# Redesigning One Helix Against HDDC2

The target is 5'-deoxynucleotidase HDDC2 from Neoptera, and the binder is a minibinder of 64 residues.

Target sequence: MDIEKLQEFMELVGRLKHMKRTGWVLKNVSDPETIAGHMYRMAMFSFLVDNENLDKVKIMQMALIHDLAECIVGDITPSCGIPSEIKHKLEDEAMEDICKLLGDRGPMILEIFREYEKQESPEAKYVKDLDRLDLIMQAYEYEKRDNIPGKLEEFFTTTSGKIRHPFIQKLASEIIARRQALCCNLTTSV

Starting binder sequence: SLSPGERAQLREFALQAAYRVEFAILKARREAEERGGPSPADRDYIEFLEIELGALREQVRALQ

Backbone model:
Amino acid sequence: MDIEKLQEFMELVGRLKHMKRTGWVLKNVSDPETIAGHMYRMAMFSFLVDNENLDKVKIMQMALIHDLAECIVGDITPSCGIPSEIKHKLEDEAMEDICKLLGDRGPMILEIFREYEKQESPEAKYVKDLDRLDLIMQAYEYEKRDNIPGKLEEFFTTTSGKIRHPFIQKLASEIIARRQALCCNLTTSV
Amino acid sequence: SLSPGERAQLREFALQAAYRVEFAILKARREAEERGGPSPADRDYIEFLEIELGALREQVRALQ
């Protein structure tokens, strides 16, 4: 057991508690969520899985792991201008470096990360839909919190049509309906 | 002068860049140690990164 490497891992993970999600930063959202906050809520959403033959523990683990590389490479968005294949390579290399700190436990985490990246297993596809759900939920909450209806429309238009799982589609539809009511209330108060 | 939103953006990007450079230094030192110690090229590279890290940390502090 290498205590020094475990301390390094603990510190790397701790960065996520303070690193802000780039999408909100670019939109000048006040006091935006951290990467860890996003990952945490996705992991909590794994408890919403019901009556499915999905591995809930794997979904929870994958939610916590899928953005772990960002503690090294940062939260790279499409607007950063980096080709997607370069981004994937940088994140995979970062995950290898992080997982080396964990000795015998590293390969399991790396395997879960790579399963997510392949987007082939039902669990990986489900976690991607949770990522999309969390994004639109967070965007709605910011528009409501800051009284800026419509400012974050881009996140809804780029995301809502991509959600595949029927249960998550139902949850997303409720968020969109509540957002529509928010926009209507503001226009009637003029 | 910078708006509060522009300051927050620049500070966040400088912070994330600093994290990237910090890890690059750690990795370079570890790899040099695995080869039996840093070569002159290893020392030059690490020194360059340390200077860049210092500049990024100063930028983060100045943009608070």

Every structure here, and every statement about binding, is a computed prediction and not a laboratory measurement.

## L15F + R20Y

The first design changed two residues in the middle of the binder's first helix. L15 had made no steady contact with the target. R20 had used its side chain to hydrogen-bond to the backbone of target V73.

Once the L15F + R20Y variant was adopted, the binder was predicted to bind the target more tightly, so both mutations were carried forward and this became the current lead. In the model, F15 packed on target H18 and M19, and Y20 lay against target I72. The likely reason is that two aromatic side chains offered more nonpolar surface to this part of HDDC2. The pair arrived together, so the gain couldn't be divided between them.

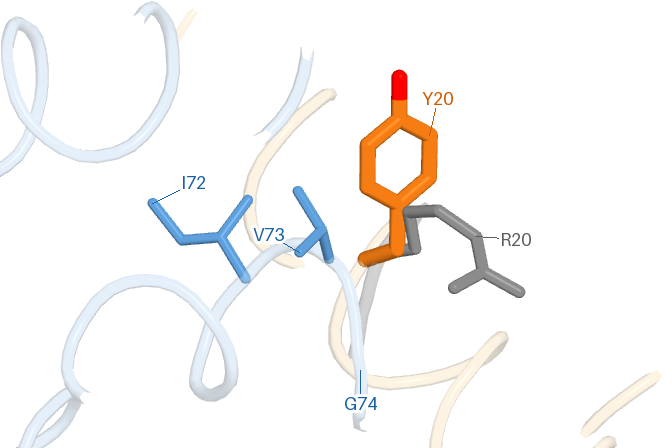
Close-up of R20Y, with the old side chain in gray, the new one in orange and target residues I72, V73 and G74 in blue. In every panel, a dashed line is a polar contact in that particular model; the discussion ignores those that don't recur across predictions.

## L26N + E33R

The next design moved further along the same helix. Neither L26 nor E33 had a steady contact with the target, so there was little to lose at either position, and little to predict from.

Consider L26N + E33R. Relative to the current lead, the predicted affinity of this binder for the target was raised, and both mutations were kept. N26 only brushed target E8, while R33 formed a salt bridge with target E4. Elsewhere, binder R30 now packed on target K5, and binder E34 formed a salt bridge with that same lysine. Opposite charges probably helped, with R33 facing an acidic residue, though the two mutations were never separated.

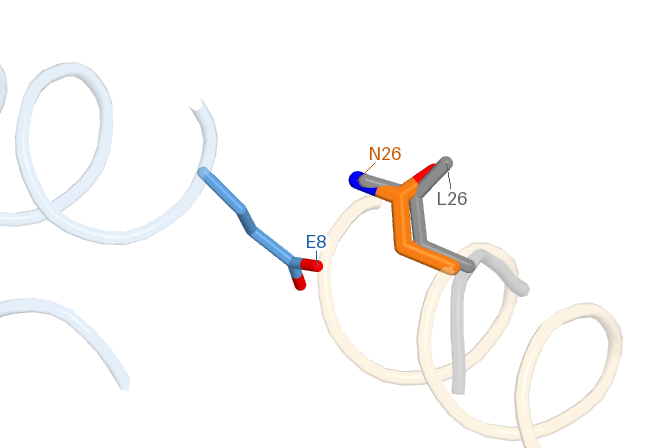
Close-up of L26N, with target residue E8 drawn.

## F15L + Y20V

This design returned to the two positions from the opening round. F15 was packing on target H18 and M19, and Y20 on target I72. The mutations put leucine back at 15 and placed valine, smaller and not aromatic, at 20.

With F15L + Y20V in place, the binder appeared in the predictions to underperform the current lead by a wide margin, and the lead stayed as it was. L15 again had no steady contact, and V20 packed on target V73 in place of I72. A plausible reading is that too much aromatic surface had gone, but this design alone couldn't say which position mattered more.

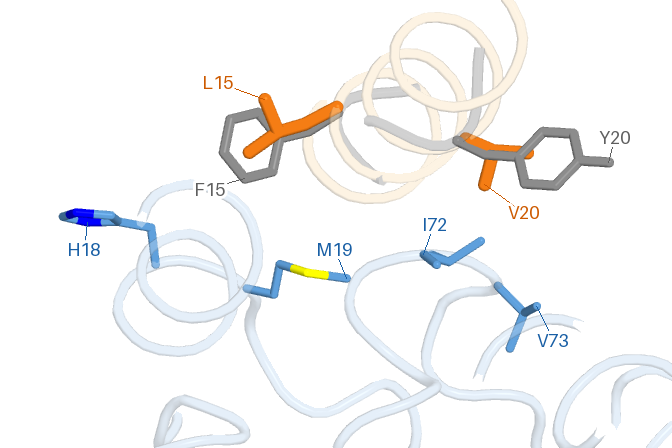
Close-up of F15L and Y20V, with target residues H18, M19, I72 and V73 drawn.

## E12R + F23W

Here the two mutations sat about three helical turns apart. E12 packed on target K20 and V25, and its side chain hydrogen-bonded to the backbone of K20. F23 was buried among target L12, I72 and D97.

As for E12R + F23W, predicted binding deteriorated sharply relative to the current lead, and neither mutation was kept. The model no longer settled on a reliable placement for the binder, so there were no new contacts to read. Arginine at 12 would have put a positive charge near target K20, which may have hurt. The bulkier tryptophan could equally have been at fault.

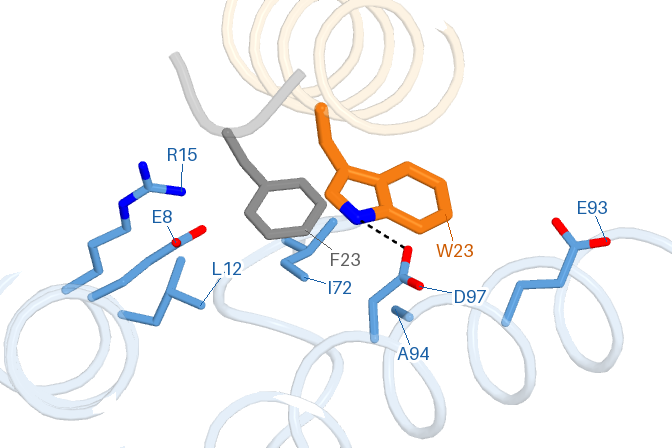
Close-up of F23W, with target residues E8, L12, R15, I72, E93, A94 and D97 drawn.

## R30Q

Now a single mutation, toward the end of the helix. R30 packed on target K5 and L101 and formed a salt bridge with target E8. Glutamine is still polar, but it carries no charge.

Once the R30Q variant was adopted, the binder was predicted to bind the target far more loosely, and the lead kept its arginine. The modelled complex lost its confident arrangement. With only one residue changed, the likely culprit was the missing positive charge opposite E8.

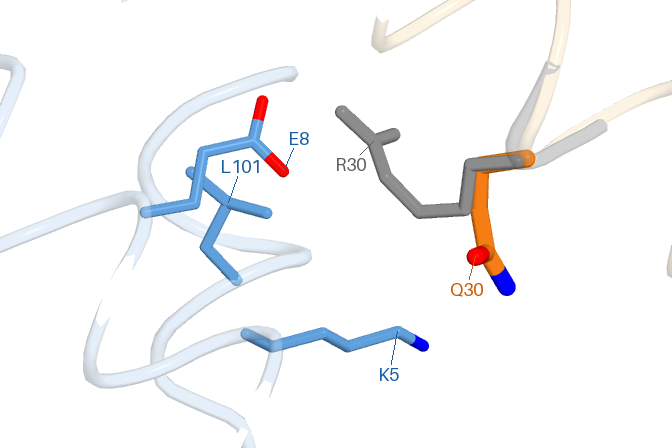
Close-up of R30Q, with the variant laid onto the earlier design's pose and target residues K5, E8 and L101 drawn.

## F23H

Position 23 came back, this time alone. F23 was still packed on target L12, I72 and D97, and histidine kept a ring there, though a smaller and more polar one.

Consider F23H. Relative to the current lead, the predicted affinity of this binder for the target was strongly lowered, so F23 remained. Again no dependable binding arrangement emerged. The inference is that the more polar ring was a poor substitute for phenylalanine beside L12 and I72.

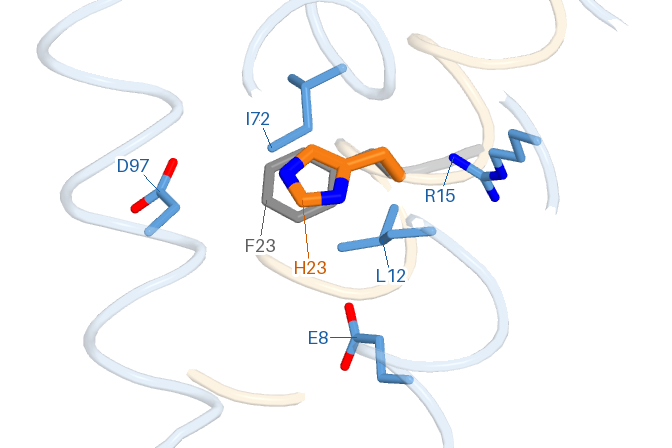
Close-up of F23H, with the variant laid onto the earlier design's pose and target residues E8, L12, R15, I72 and D97 drawn.

## F13D + Y20V

This design paired a mutation one turn into the contact surface with one near its middle. F13 packed on target T22 and L26, and Y20 on target I72. Aspartate brought a negative charge to 13, and valine a smaller side chain to 20.

With F13D + Y20V in place, the binder appeared, by prediction, to fall far short of the current lead, and both mutations were dropped. The model gave no trustworthy placement, and so no replacement contacts. A charged residue where phenylalanine had met L26 is a likely problem, but Y20V may have contributed too.

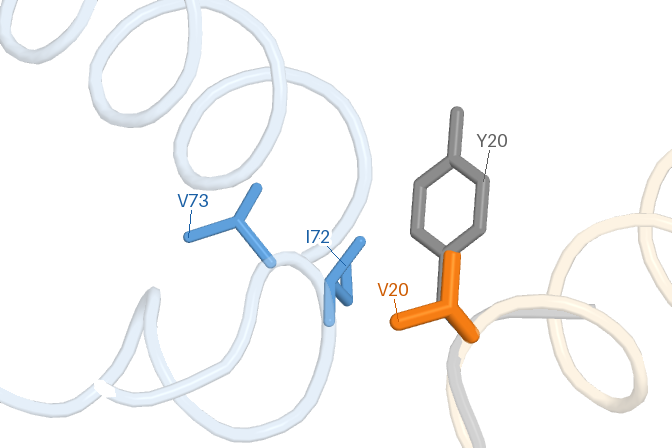
Close-up of Y20V, with target residues I72 and V73 drawn.

## Q16V

Q16 sat between two target loops. It packed on target M19, and its side chain hydrogen-bonded to the backbone of target K20 and D75. Valine is shorter and has no polar group to offer.

As for Q16V, predicted binding fell away steeply relative to the current lead, which went on unchanged. This time there was a pose to examine, and it had shifted. V16 packed on target G74. Binder Q9 gave up its contacts with target V25 and L26, packing instead on C80 and bonding to the backbone of S79, while binder R11 bonded to the backbone of V25. The probable cause is the loss of the hydrogen bonds glutamine had supplied.

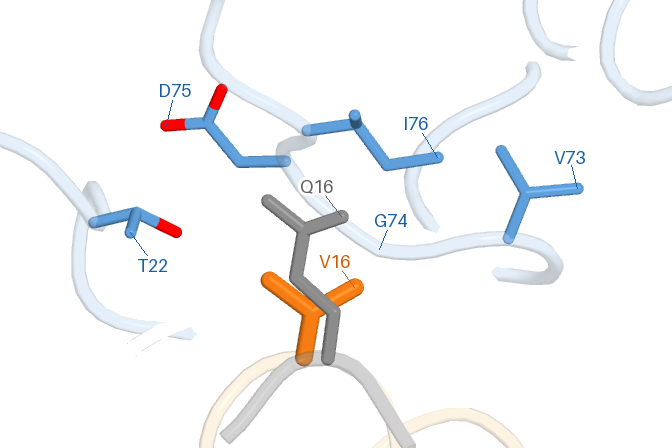
Close-up of Q16V, with the old binder laid onto the new pose and target residues T22, V73, G74, D75 and I76 drawn.

## Q16D

The same glutamine was then changed to aspartate, which is polar but shorter and negatively charged. The contacts at stake were the same: target M19, and the backbones of K20 and D75.

Once the Q16D variant was adopted, the binder was predicted to bind the target much more loosely, and Q16 stayed in the lead. No confident arrangement came out of the model. Being polar was evidently not sufficient here; aspartate's negative charge, close to target D75, may have worked against it.

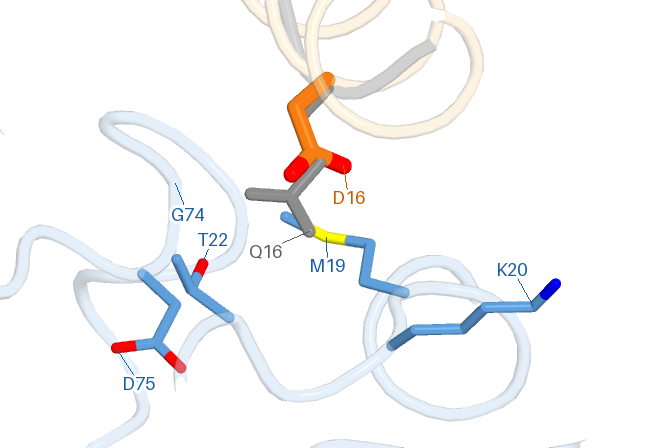
Close-up of Q16D, with the variant laid onto the earlier design's pose and target residues M19, K20, T22, G74 and D75 drawn.

## E34L

E34 lay near the end of the helix, where its one listed contact was a salt bridge with target K5. Leucine exchanged that charge for a nonpolar side chain.

Consider E34L. Relative to the current lead, the predicted affinity of this binder for the target was greatly lowered, and E34 was retained. The binder's placement became unreliable in the model. Losing the negative charge that had paired with K5 is the simplest explanation, though the size of the drop was striking for a single contact.

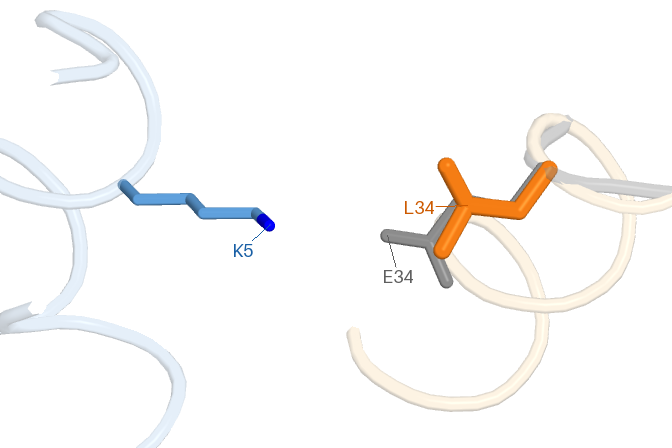
Close-up of E34L, with the variant laid onto the earlier design's pose and target residue K5 drawn.

## R30F

Back to R30, with its salt bridge to target E8 and its packing on target K5 and L101. Phenylalanine offered a large nonpolar ring in place of the charge.

With R30F in place, the binder appeared in the predictions to underperform the current lead badly, so arginine held the position. As with glutamine, no stable arrangement could be read. Bulk seemingly didn't make up for the charge that had faced E8.

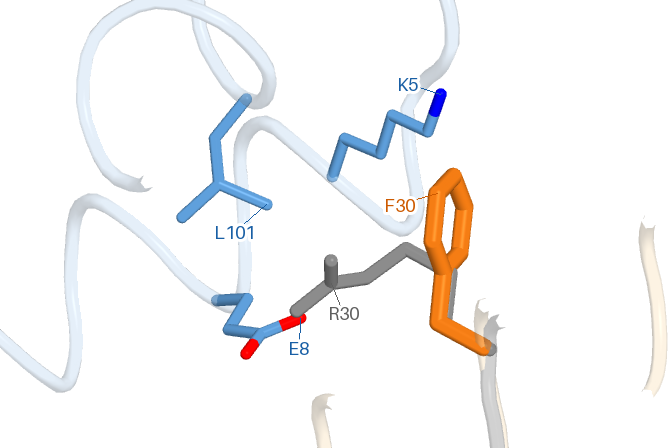
Close-up of R30F, with the variant laid onto the earlier design's pose and target residues K5, E8 and L101 drawn.

## Y19D + R30N

Y19 packed on target R15 and M19, and its backbone, not its side chain, hydrogen-bonded to R15. R30 had the contacts we've just seen. This design made both residues smaller, with aspartate at 19 and asparagine at 30.

As for Y19D + R30N, predicted binding was much poorer than the current lead's, and neither mutation went forward. The model offered no confident pose to inspect. Loss of the charge at 30 could account for much of this, given what R30Q had done alone, which leaves the effect of Y19D unknown.

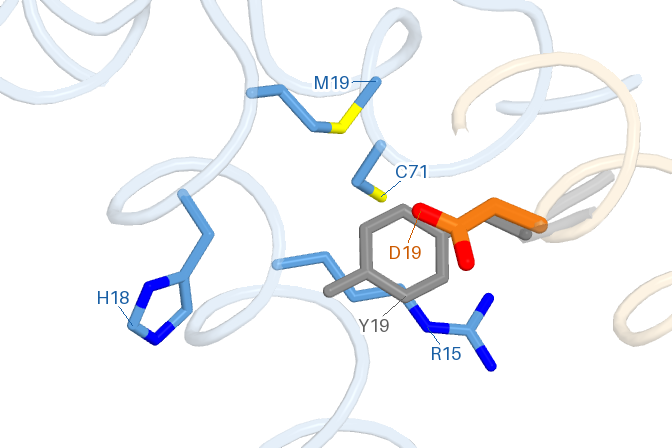
Close-up of Y19D, with the variant laid onto the earlier design's pose and target residues R15, H18, M19 and C71 drawn.

## E12H

Position 12 returned, without a partner. E12 was packing on target K20 and V25, and its side chain was bonding to the backbone of K20. Histidine replaced the acid with a polar aromatic ring.

Once the E12H variant was adopted, the binder was predicted to bind the target more tightly, and H12 joined the current lead. H12 packed on target K20, T22 and V25 and hydrogen-bonded to T22. Around it, binder F13 gained packing on target C80. Q16 gained packing on G74 but lost M19 and the backbone of K20, and F15 let go of H18. A ring that can both pack and hydrogen-bond probably suited this mixed patch.

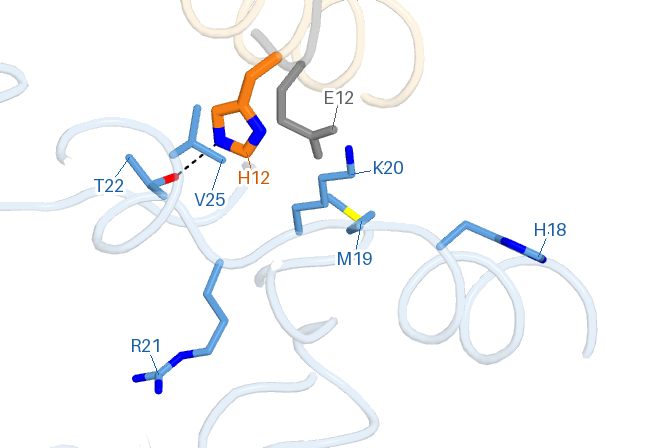
Close-up of E12H, with target residues H18, M19, K20, R21, T22 and V25 drawn.

## F13E + F23Y

Two phenylalanines changed together. F13 now packed on target T22, L26 and C80, and F23 on target L12, I72 and D97. Glutamate brought a charge to 13, while tyrosine added only a hydroxyl at 23.

Consider F13E + F23Y. Relative to the current lead, the predicted affinity of this binder for the target was lowered, and both phenylalanines stayed. Y23 kept all of the old packing and added a hydrogen bond to D97. E13 had no steady contact, and binder Q9 lost its packing on V25 and its hydrogen bonds to N28 and the backbone of L26. F15 and Q16 did regain H18 and M19. The contacts point toward the charge at 13 as the weak spot, without proving it.

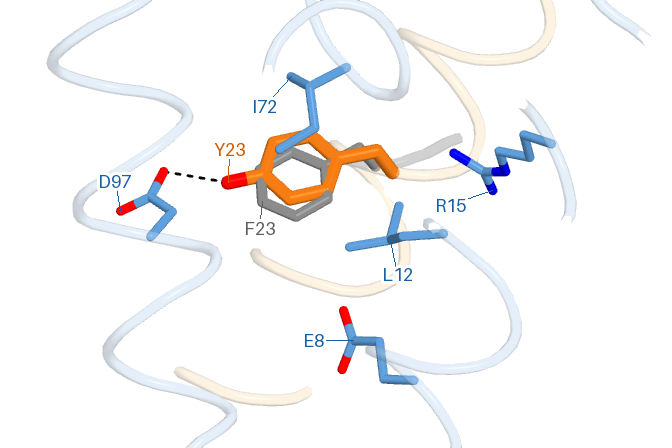
Close-up of F23Y, with target residues E8, L12, R15, I72 and D97 drawn.

## F13L + R30Y

F13 was tested again, now with leucine, which is nonpolar but not aromatic. Alongside it, tyrosine replaced R30 and its salt bridge to target E8.

With F13L + R30Y in place, the binder appeared, by prediction, to trail the current lead by a long way, and neither mutation was adopted. There was no reliable pose. The lost charge at 30 was a likely contributor, but F13L couldn't be judged in this company.

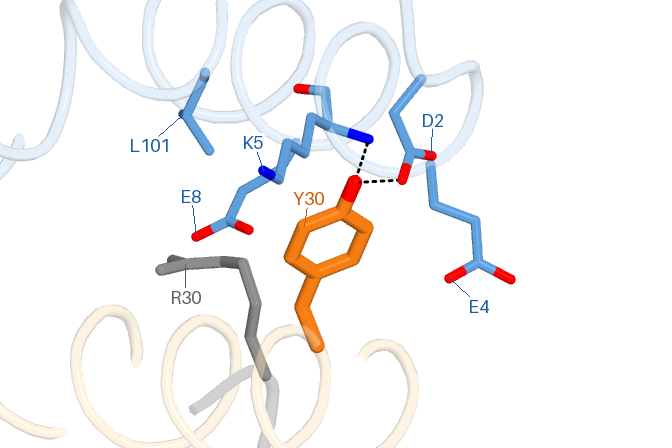
Close-up of R30Y, with target residues D2, E4, K5, E8 and L101 drawn.

## F15L + N26R

F15 now packed on target M19 alone, and N26 still barely met target E8. Leucine removed the aromatic ring at 15, and arginine placed a positive charge at 26.

As for F15L + N26R, predicted binding held about level with the current lead, which therefore stayed in place. L15 made no steady contact. R26 packed on E8 and formed a salt bridge with target E11, but binder R33 lost its salt bridge with E4, and R30 its packing on L101. One attraction may simply have been traded for another.

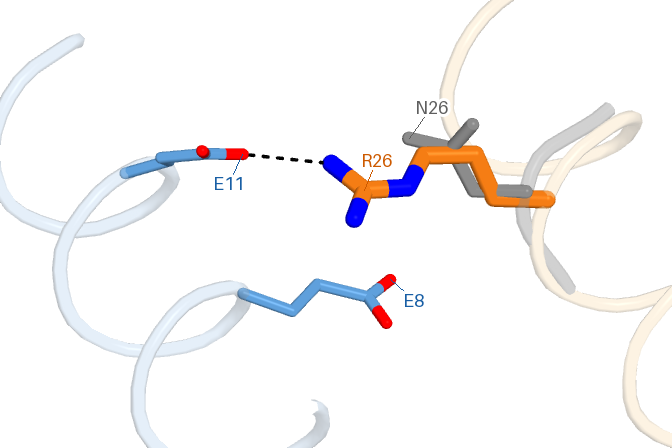
Close-up of N26R, with target residues E8 and E11 drawn.

## R30Y

This design took tyrosine at 30 by itself. At stake were the salt bridge with target E8 and the packing on target K5 and L101.

Once the R30Y variant was adopted, the binder was predicted to bind the target far more loosely, and R30 was kept. The model again found no dependable arrangement. Tyrosine's hydroxyl apparently couldn't stand in for a positive charge, and this mutation alone was enough to bring a large predicted loss.

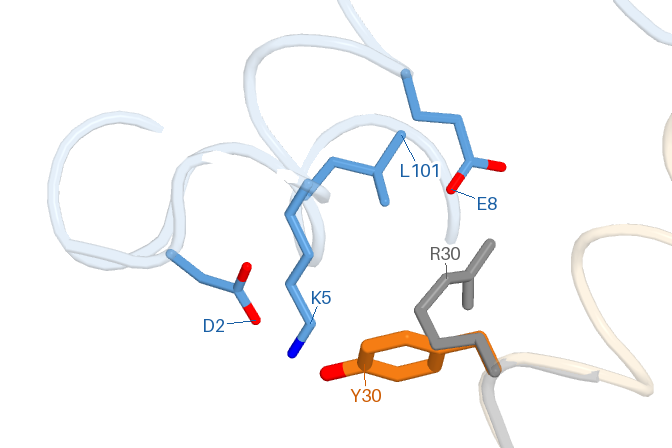
Close-up of R30Y, with the variant laid onto the earlier design's pose and target residues D2, K5, E8 and L101 drawn.

## What HDDC2 Wants From a Binder

The overall best was the design completed by E12H, which also carried L15F, R20Y, L26N and E33R. It was predicted to bind far better than the starting binder.

Final binder sequence: SLSPGERAQLRHFAFQAAYYVEFAINKARREARERGGPSPADRDYIEFLEIELGALREQVRALQ

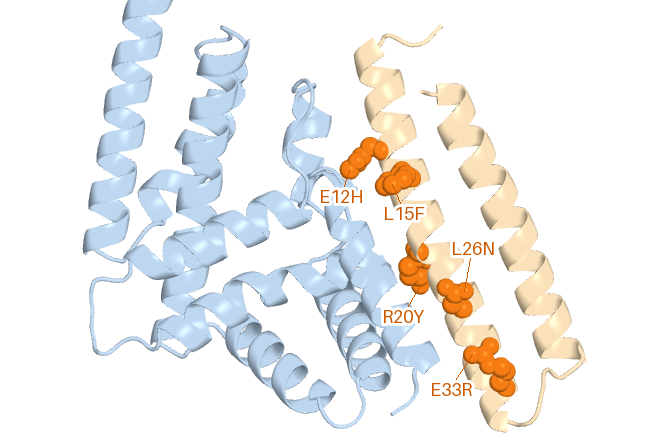
The whole final complex, with the target in pale blue, the binder in pale orange and the side chains that differ from the start as orange spheres.

The first helix carried the whole modelled interface. At its center, the predictions favored phenylalanine at 23, against target L12 and I72. Histidine alone was costly there, while tryptophan and tyrosine were seen only beside other mutations. Phenylalanine at 13 also looked valuable: both designs with an acid there lost ground, though each carried a second mutation.

Aromatic residues at 15 and 20 came in together with a gain. F15 later gave way to leucine, alongside N26R, at no predicted cost, so Y20, on target I72, may be the more important of the two. Y19 was never tested alone.

Position 16 favored glutamine, long, polar and uncharged, reaching the backbone of the target's loops; valine and aspartate each failed to replace it in the predictions. Position 12 favored histidine over glutamate, while arginine there remained unresolved.

Toward the end of the helix, charge mattered most. The predictions strongly favored arginine at 30, facing target E8, and glutamate at 34, facing target K5. Arginine at 33 suited target E4, but its own share of the gain was never isolated. Position 26 seemed more forgiving.

What the predictions advise against, then, is removing the charges at 30 and 34, putting a more polar ring at 23, or giving up the glutamine at 16. Acids at 13 look risky too, with the doubt that comes from paired mutations.